A lysine at the start of a helix, flanked by an arginine and an isoleucine, marks this site on a thioredoxin or thiol-disulfide isomerase from Streptosporangiales. The binder is a nanobody. Every structure and binding outcome here comes from a prediction model, with nothing measured at the bench.

Target sequence (possibly one domain of the protein): MTGPTIDEIGGPRGERATLVLFSTAFCAPCRATRRVLNEVAAIVSGVAVVEVDAESRLDLVRGLDVTSTPTVLVLDGAGAIVKRASGQPRKIDVIAALGAV

Starting nanobody, numbered sequentially rather than by an antibody scheme: QVQLQESGGGLVQPGGSLRLSCAASGSISSFSTVGWYRQDPGKGRELVALIISDGRTLYAGSVKGRFTISRDNAKNTVYLEMSSLKPEDTAVYYCNAEDEEVYGPDGEFWGQGTQVTVSS

Predicted starting complex, target first:
């Protein structure tokens, strides 16, 4: 089993956590999720946000078993996936997930 | 259902202070978050201060130490005390709240905004 791993997601990594958003172009919940993730990352230090276009990265979609957009993966400081959520989160949901890392 | 109305904006000199108020038409104790955003024309909105349901406060780095968010549950009002104001704090300030249980756009509420201008 040699599919893409989380290490193949490009972009910046945060010292505390990295929020990885899988999205598509015509997706209102994806736009809302992007806003929430960026807002939380701006007020919680050490957090980076990385967006993956699911249509351009089918290798990652298949390898990480992403079944819908938006999907958010929370990576800890070591880059391990510690949480996965589908659908648009609230700010409180993202903050709570970051408290677990 | 819930309506938010900001007040307290105005023109102030650099180094000055202002207090913004956000009055809610219902109980603010039922929100998972309440907070303040700001926006200049042509830019996206920036979250600057947030109270979460357990009482903790969070601030953007650009305002930390100068702005204080608080709430008065009896008056259903959220405040932003702004001090040591700089010209770059000039923006329309918006109050925002997130419902404890309702997800999506029906669970998020915005005020109409109040202008803060920091200029000599």
């Amino acid at each position: 089993m040699t599919g893409p791993t989380i290490d193949e997601i490009g972009g910046p990594r945060g010292e505390r956590a990295t929020l990885v958003l899988f999205s598509t172009a015509f997706c209102a919940p994806c736009r809302a999720t992007r806003r929430v993730l960026n807002e939380v990352a701006a007020i919680v230090s050490g957090v980076a946000v990385v967006e993956v276009d699911a249509e351009s990265r089918l290798d990652l979609v298949r390898g990480l078993d992403v079944t819908s957009t938006p999907t958010v993966l929370v990576l800890d400081g070591a880059g391990a996936i510690v949480k996965r959520a589908s659908g648009q989160p609230r700010k409180i949901d993202v903050i709570a997930a970051l408290g677990a890392v | 259902q819930v309506q938010l109305q900001e007040s307290g904006g105005g023109l102030v000199q650099p180094g000055g202070s202002l207090r913004l108020s956000c009055a809610a038409s219902g109980s603010i104790s039922s929100f998972s978050t309440v907070g303040w955003y700001r926006q200049d024309p042509g830019k996206g909105r920036e979250l600057v201060a947030l109270i979460i349901s357990d009482g903790r406060t969070l601030y953007a780095g650009s305002v930390k130490g100068r702005f204080t968010i608080s709430r008065d549950n009896a008056k259903n009002t959220v405040y932003l005390e702004m001090s040591s104001l700089k010209p770059e704090d000039t923006a329309v300030y918006y109050c925002n709240a997130e419902d404890e249980e309702v997800y999506g756009p029906d669970g998020e509420f915005w005020g109409q905004g109040t202008q803060v201008t920091v200029s000599s």

That lysine is K91. The site spans two helical stretches of the target, one carrying E39, A42 and I43, the other K91, I92, D93 and I95, plus loop residues including V44 and R90. The nanobody initially meets E39 with its framework, the isoleucines largely with CDR1 and CDR2, and R90 and K91 with CDR3. Each step alters the working design, meaning the best one so far. Swaps always name nanobody residues.

## Step 1: L50I and Y103W

With L50I and Y103W, the nanobody is predicted to bind much more weakly. It also docks differently. In CDR2, L50 lies against target I43 and K91, whereas I50 meets I92. In CDR3, Y103 hydrogen-bonds to target R90, whereas the larger tryptophan lies along A85 to P89 and touches V72 and D93. These new contacts apparently cannot replace the original arrangement, though neither swap can be singled out. Both are dropped.

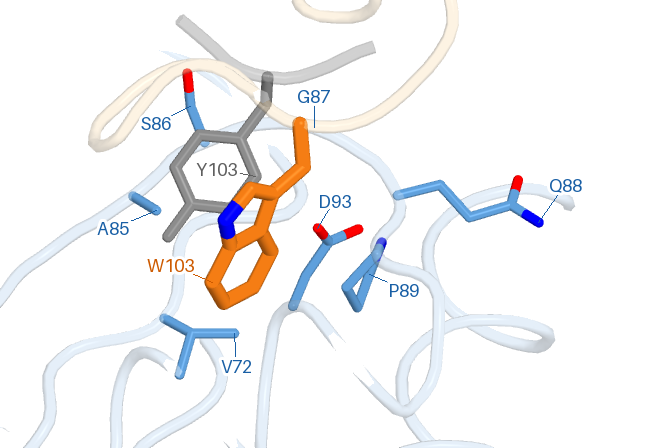
Y103W near target V72, A85 to P89 and D93, with the old binder laid onto the new pose, the old side chain gray, the new one orange and target residues blue. The close-ups each come from a single predicted structure, whose polar contacts are dashed; the text follows the consensus of the predictions, so the two can differ.

## Step 2: Y59M

Y59M leaves predicted binding about the same. Tyrosine and methionine alike only graze target I43, so this CDR2 position probably has little use for the ring or its hydroxyl. The working design keeps Y59.

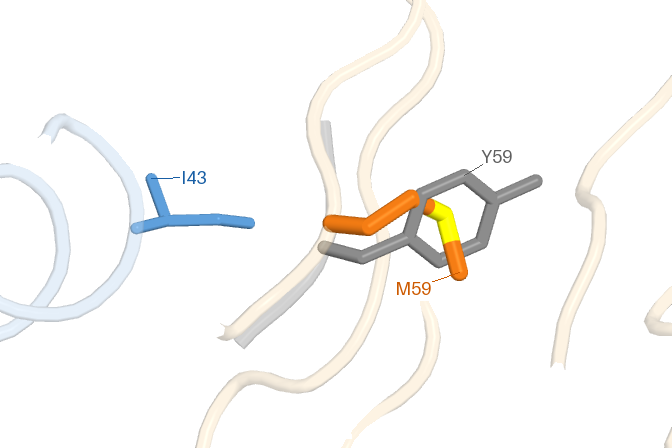
Y59M beside target I43.

## Step 3: S32A and Y103R

The S32A and Y103R pair is predicted to bind more tightly. In CDR1, alanine rests against target I92 as serine does, but without a polar hydroxyl. R103 gives up the tyrosine's hydrogen bond to target R90 and gains a salt bridge to D93, while still lying against R90 despite their shared positive charge. Binder E108 loses its salt bridge to target K91. The new charge pair is a plausible source of the gain, but this step cannot separate the swaps. Both enter the working design.

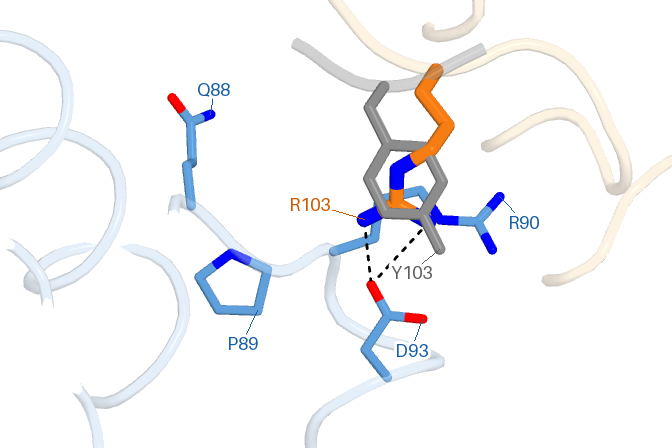
Y103R with target Q88, P89, R90 and D93.

## Step 4: R103Y

Going back with R103Y gives a design predicted to bind more weakly. Tyrosine recovers the hydrogen bond to target R90, and binder E108 pairs with target K91 again, but the neutral ring can only lean on D93. Since A32 stays in place, this isolates the benefit of arginine, probably through its salt bridge. R103 stays.

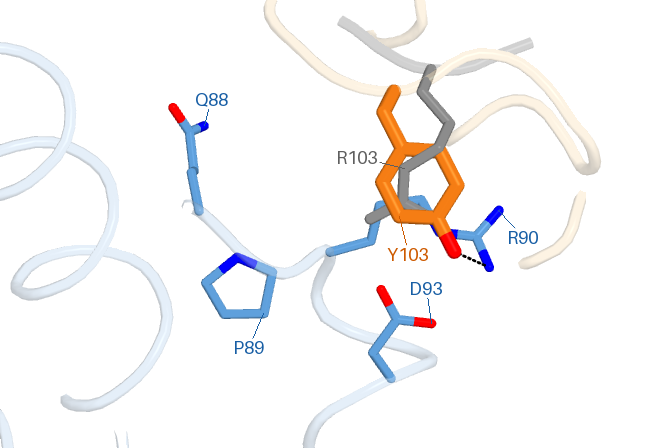
R103Y with target Q88, P89, R90 and D93.

## Step 5: R103Y and G104D

When R103Y comes with G104D, predicted binding is much weaker. The pose shifts, taking Y103 over to the target's A32, R35 and Q88, while the binder's own A32 and T33 leave target I92. Neither glycine nor aspartate at 104 holds a lasting target contact. The loss exceeds that of R103Y alone, which suggests that glycine allows a CDR3 shape aspartate disfavors. Neither swap is kept.

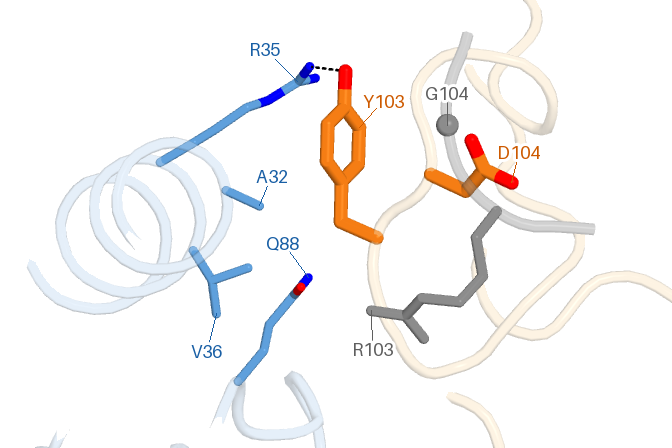
R103Y and G104D with target A32, R35, V36 and Q88, the old binder laid onto the new pose.

## Step 6: L50G and R103E

L50G together with R103E is predicted to bind far more weakly. The model finds no reliable placement, so there are no new contacts to read. Glycine removes the side chain that covers target I43, and glutamate puts a negative charge where arginine pairs with target D93. Either could be responsible, and both are discarded.

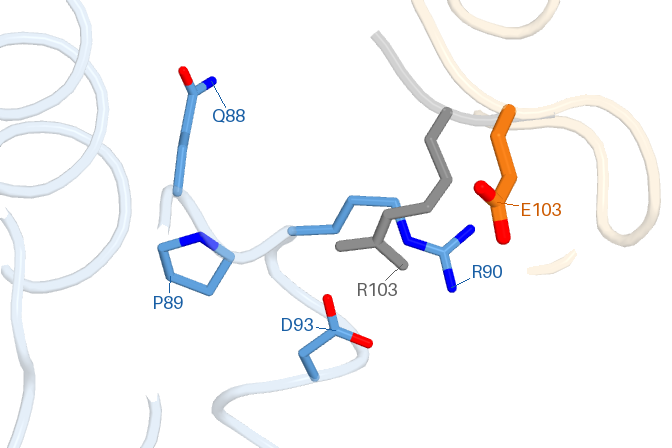
R103E near target Q88, P89, R90 and D93, with the variant laid onto the earlier design's pose.

## Step 7: E98D

E98D sharply weakens predicted binding. In CDR3, E98 lies against target R90 and K91, forms a salt bridge with K91 and hydrogen-bonds to the backbone of K91 and I92. Aspartate retains only the salt bridge. Backbone NH groups at the start of a helix lack partners within that helix and welcome a carboxylate, and a side chain one carbon shorter probably cannot reach them. E98 stays.

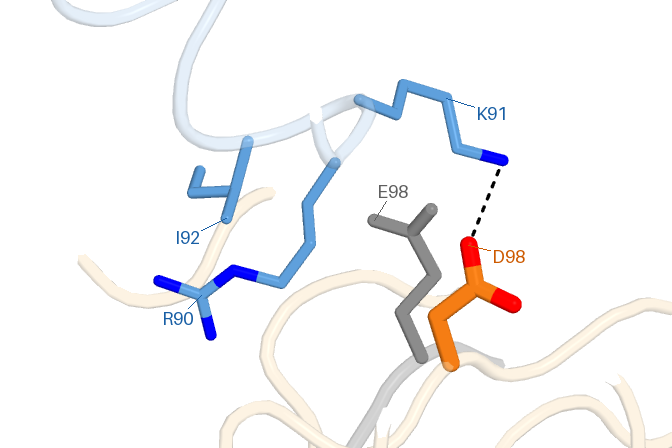
E98D with target R90, K91 and I92.

## Step 8: L50A

With L50A alone, the design is predicted to bind much more weakly. Its pose is too uncertain to interpret. Leucine sits against target I43, and a methyl group would presumably leave a gap in that hydrophobic contact. This also shows that trimming position 50 is enough for a loss like the one in step 6. Leucine is retained.

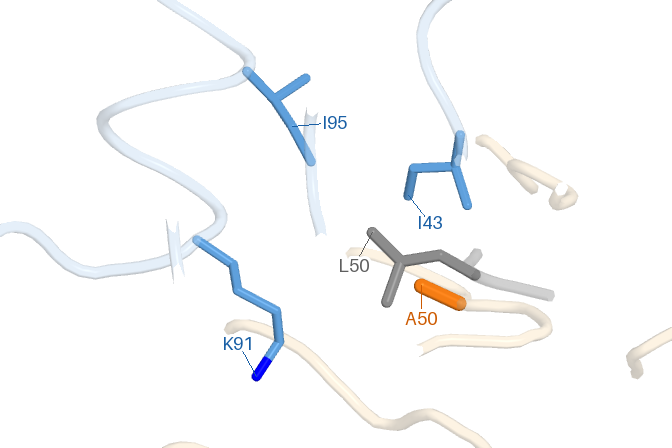
L50A with target I43, K91 and I95.

## Step 9: T33N and L50I

Combining T33N with L50I lowers predicted affinity. T33 rests on target I92, while the more polar asparagine only brushes K91 and I92. Isoleucine at 50 trades target I43 for K91 and I95. Binder I52 also loses target I95, and E98 loses its bond to the I92 backbone. Isoleucine branches closer to the backbone than leucine and may disturb the fit, but T33N could contribute too. The working design is unchanged.

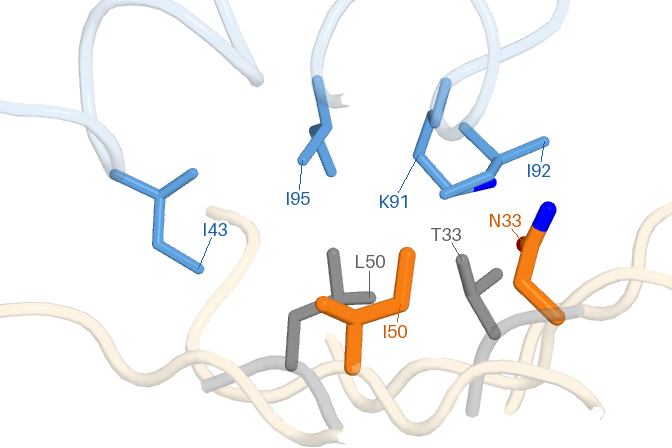
L50I and T33N with target I43, K91, I92 and I95.

## Step 10: E98G and V102L

A design carrying E98G and V102L is predicted to bind far more weakly. It adopts another pose, in which G98 has no stable target contact. Position 102 goes from skimming target R90 as valine to lying against K91 and I95 as leucine. Given step 7, losing the glutamate is the likelier cause, although V102L is not tested alone. Neither is carried forward.

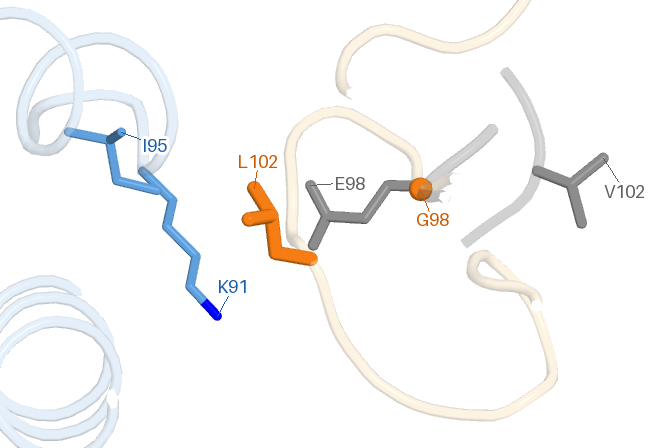
E98G and V102L with target K91 and I95, the old binder laid onto the new pose.

## Step 11: L58A and N96A

The double swap L58A and N96A is predicted to bind more weakly. In CDR2, L58 spans target I43 and I95, while alanine reaches only I43. In CDR3, A96 cannot make the asparagine's hydrogen bond to target K91. A hydrophobic contact and a polar one disappear together, so their shares of the loss are unknown. Both original residues remain.

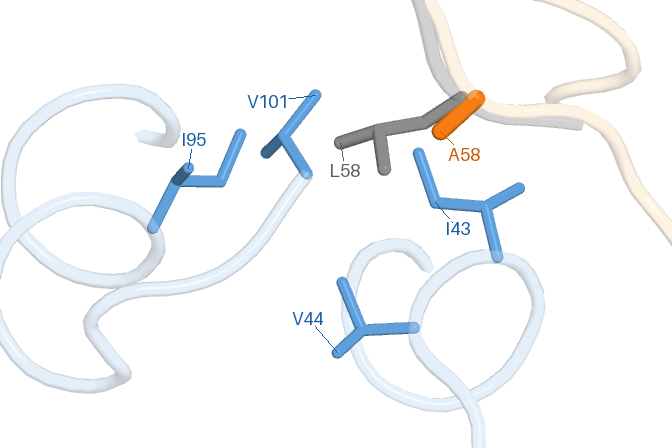
L58A with target I43, V44, I95 and V101.

## Step 12: N96Y

Predicted binding weakens with N96Y. The hydrogen bond to target K91 is gone, the nanobody sits differently, and the tyrosine makes only glancing contact with target I43. A large ring probably does not fit where the small amide meets the lysine. N96 is kept.

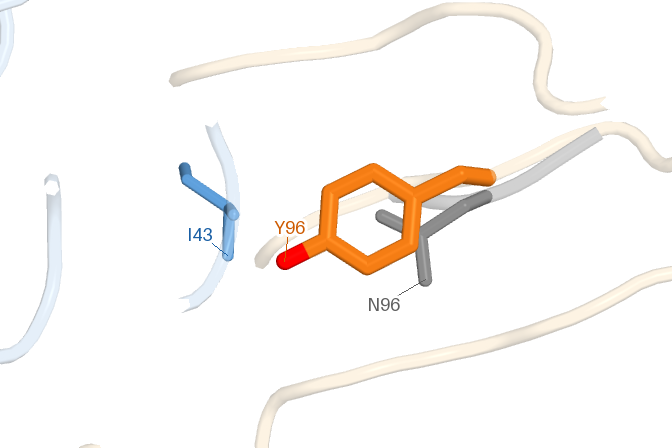
N96Y near target I43, with the old binder laid onto the new pose.

## Step 13: L50W

For L50W, the prediction is much weaker binding. Tryptophan touches more of the target than leucine does, adding V40, V44 and I95 to I43, but the pose moves. Binder A32 and T33 come off target I92, and framework Y37 loses its hydrogen bond to target E39. A new salt bridge from binder E100 to target R90 does not make up the difference. The ring seems to make room for itself at its neighbors' expense, and L50 stays.

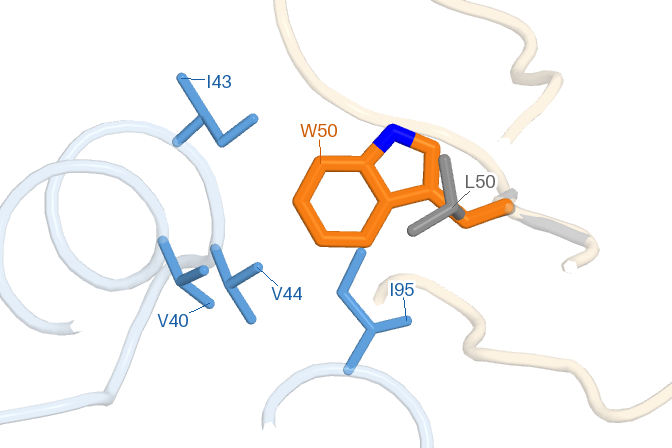
L50W with target V40, I43, V44 and I95, the old binder laid onto the new pose.

## Step 14: L58I and Y59G

L58I plus Y59G is predicted to bind more weakly. Like alanine in step 11, I58 keeps target I43 but loses I95. G59 remains at the fringe of I43, and binder E108 regains its salt bridge to target K91. Shorter reach at 58 may explain the result, though glycine could also loosen the strand. Both swaps are set aside.

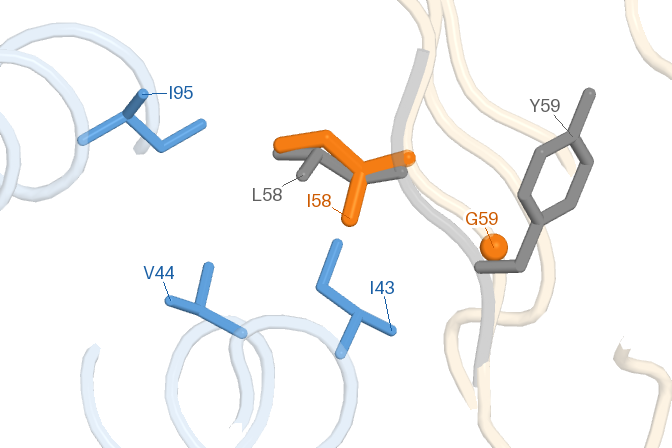
L58I and Y59G with target I43, V44 and I95.

## Step 15: L50E

L50E brings a large drop in predicted affinity. The model cannot place the nanobody with confidence. Although target K91 is nearby, a carboxylate here would face the hydrocarbon of I43, and the cost of burying that charge likely outweighs any attraction to the lysine. The working design keeps leucine.

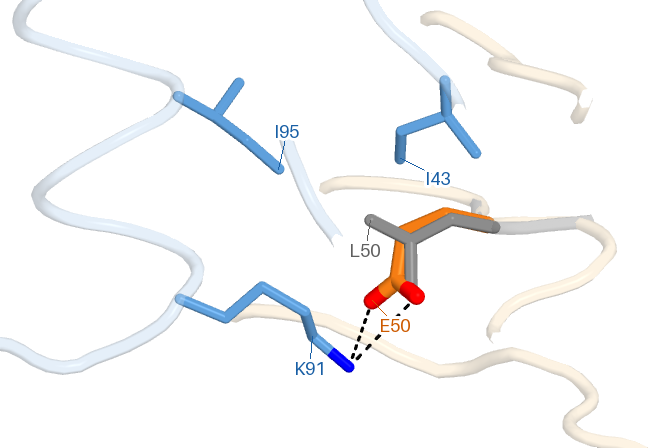
L50E with target I43, K91 and I95.

## Step 16: L58F

With L58F, the nanobody is predicted to bind more tightly. Phenylalanine preserves the leucine's contacts with target I43 and I95 and extends to V44. Binder E100 loses a backbone hydrogen bond to target R90, but broader coverage of the hydrophobic patch seems to outweigh that. The reading fits the alanine and isoleucine variants, both of which fall short of I95. F58 joins the working design.

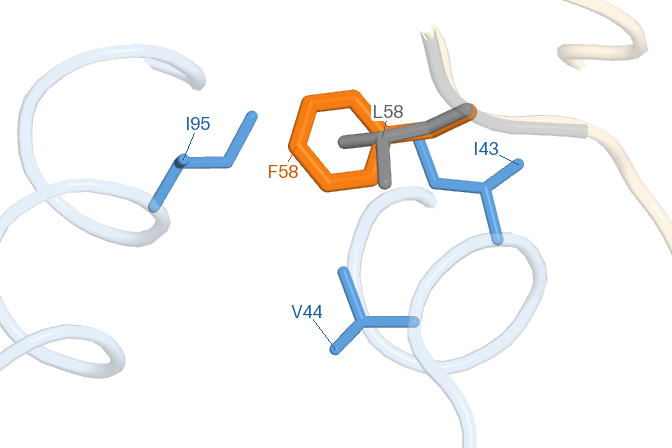
L58F with target I43, V44 and I95.

## Step 17: E98Q

The E98Q variant is predicted to bind more weakly. Glutamine has the length of glutamate but no charge, and it loses both the salt bridge to target K91 and the bonds to the K91 and I92 backbone, merely brushing R90. Binder N96 lets go of K91, and the backbone bond to R90 passes from binder D99 to E100. Taken with E98D, this suggests that both reach and charge matter. E98 is retained.

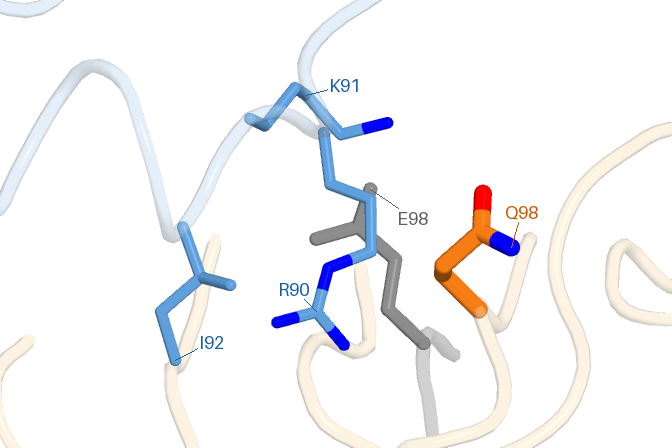
E98Q with target R90, K91 and I92.

## Step 18: N96E

N96E makes no real difference to predicted binding. The hydrogen bond to target K91 becomes a salt bridge, and framework L47 gains contact with that lysine. However, binder E98 loses its close fit against K91 and its bonds to the K91 and I92 backbone. The two glutamates may compete for the same lysine, so that gain and loss cancel. The working design keeps N96.

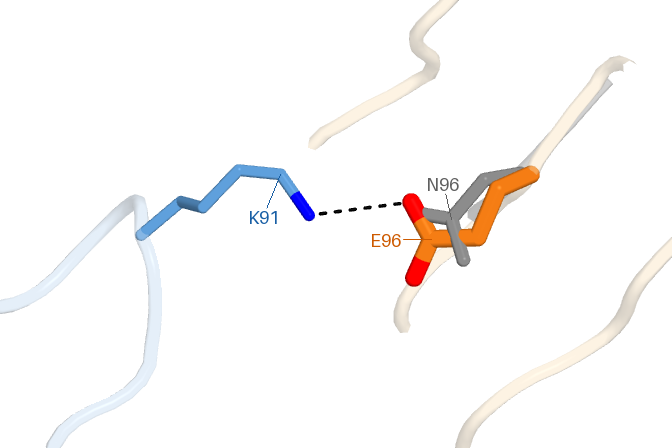
N96E beside target K91.

## What this target wants

The best design is the one from step 16, carrying S32A, L58F and Y103R. It is predicted to bind much more tightly than the starting nanobody, with a confidently modelled interface.

Final sequence: QVQLQESGGGLVQPGGSLRLSCAASGSISSFATVGWYRQDPGKGRELVALIISDGRTFYAGSVKGRFTISRDNAKNTVYLEMSSLKPEDTAVYYCNAEDEEVRGPDGEFWGQGTQVTVSS

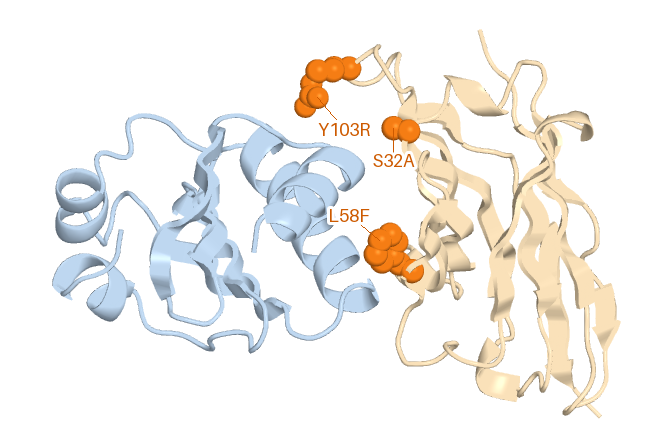
The whole final complex, with the target pale blue, the binder pale orange and the side chains that differ from the start as orange spheres.

On the target's hydrophobic patch of I43, V44 and I95, the predictions favor leucine at binder position 50 and phenylalanine at 58. Position 50 appears to need a close fit, since every variant with a smaller, bulkier, differently branched or charged residue there fares worse. Position 58 rewards a ring that spans the patch, while 59 tolerates methionine.

Around target K91, they favor glutamate at 98, long enough to reach the start of the helix and charged to pair with the lysine, supported by asparagine or glutamate at 96. Arginine at 103 suits target D93, even with R90 alongside. Binder A32, T33 and I52 cover target I92, and Y37 and L47 meet E39, though none of these is tested alone.

The predictions argue against shortening or neutralizing E98, replacing L50, putting tyrosine at 96 and, less directly, replacing G104 with aspartate. Above all, they disfavor extra contacts that come at the price of moving the nanobody out of this pose.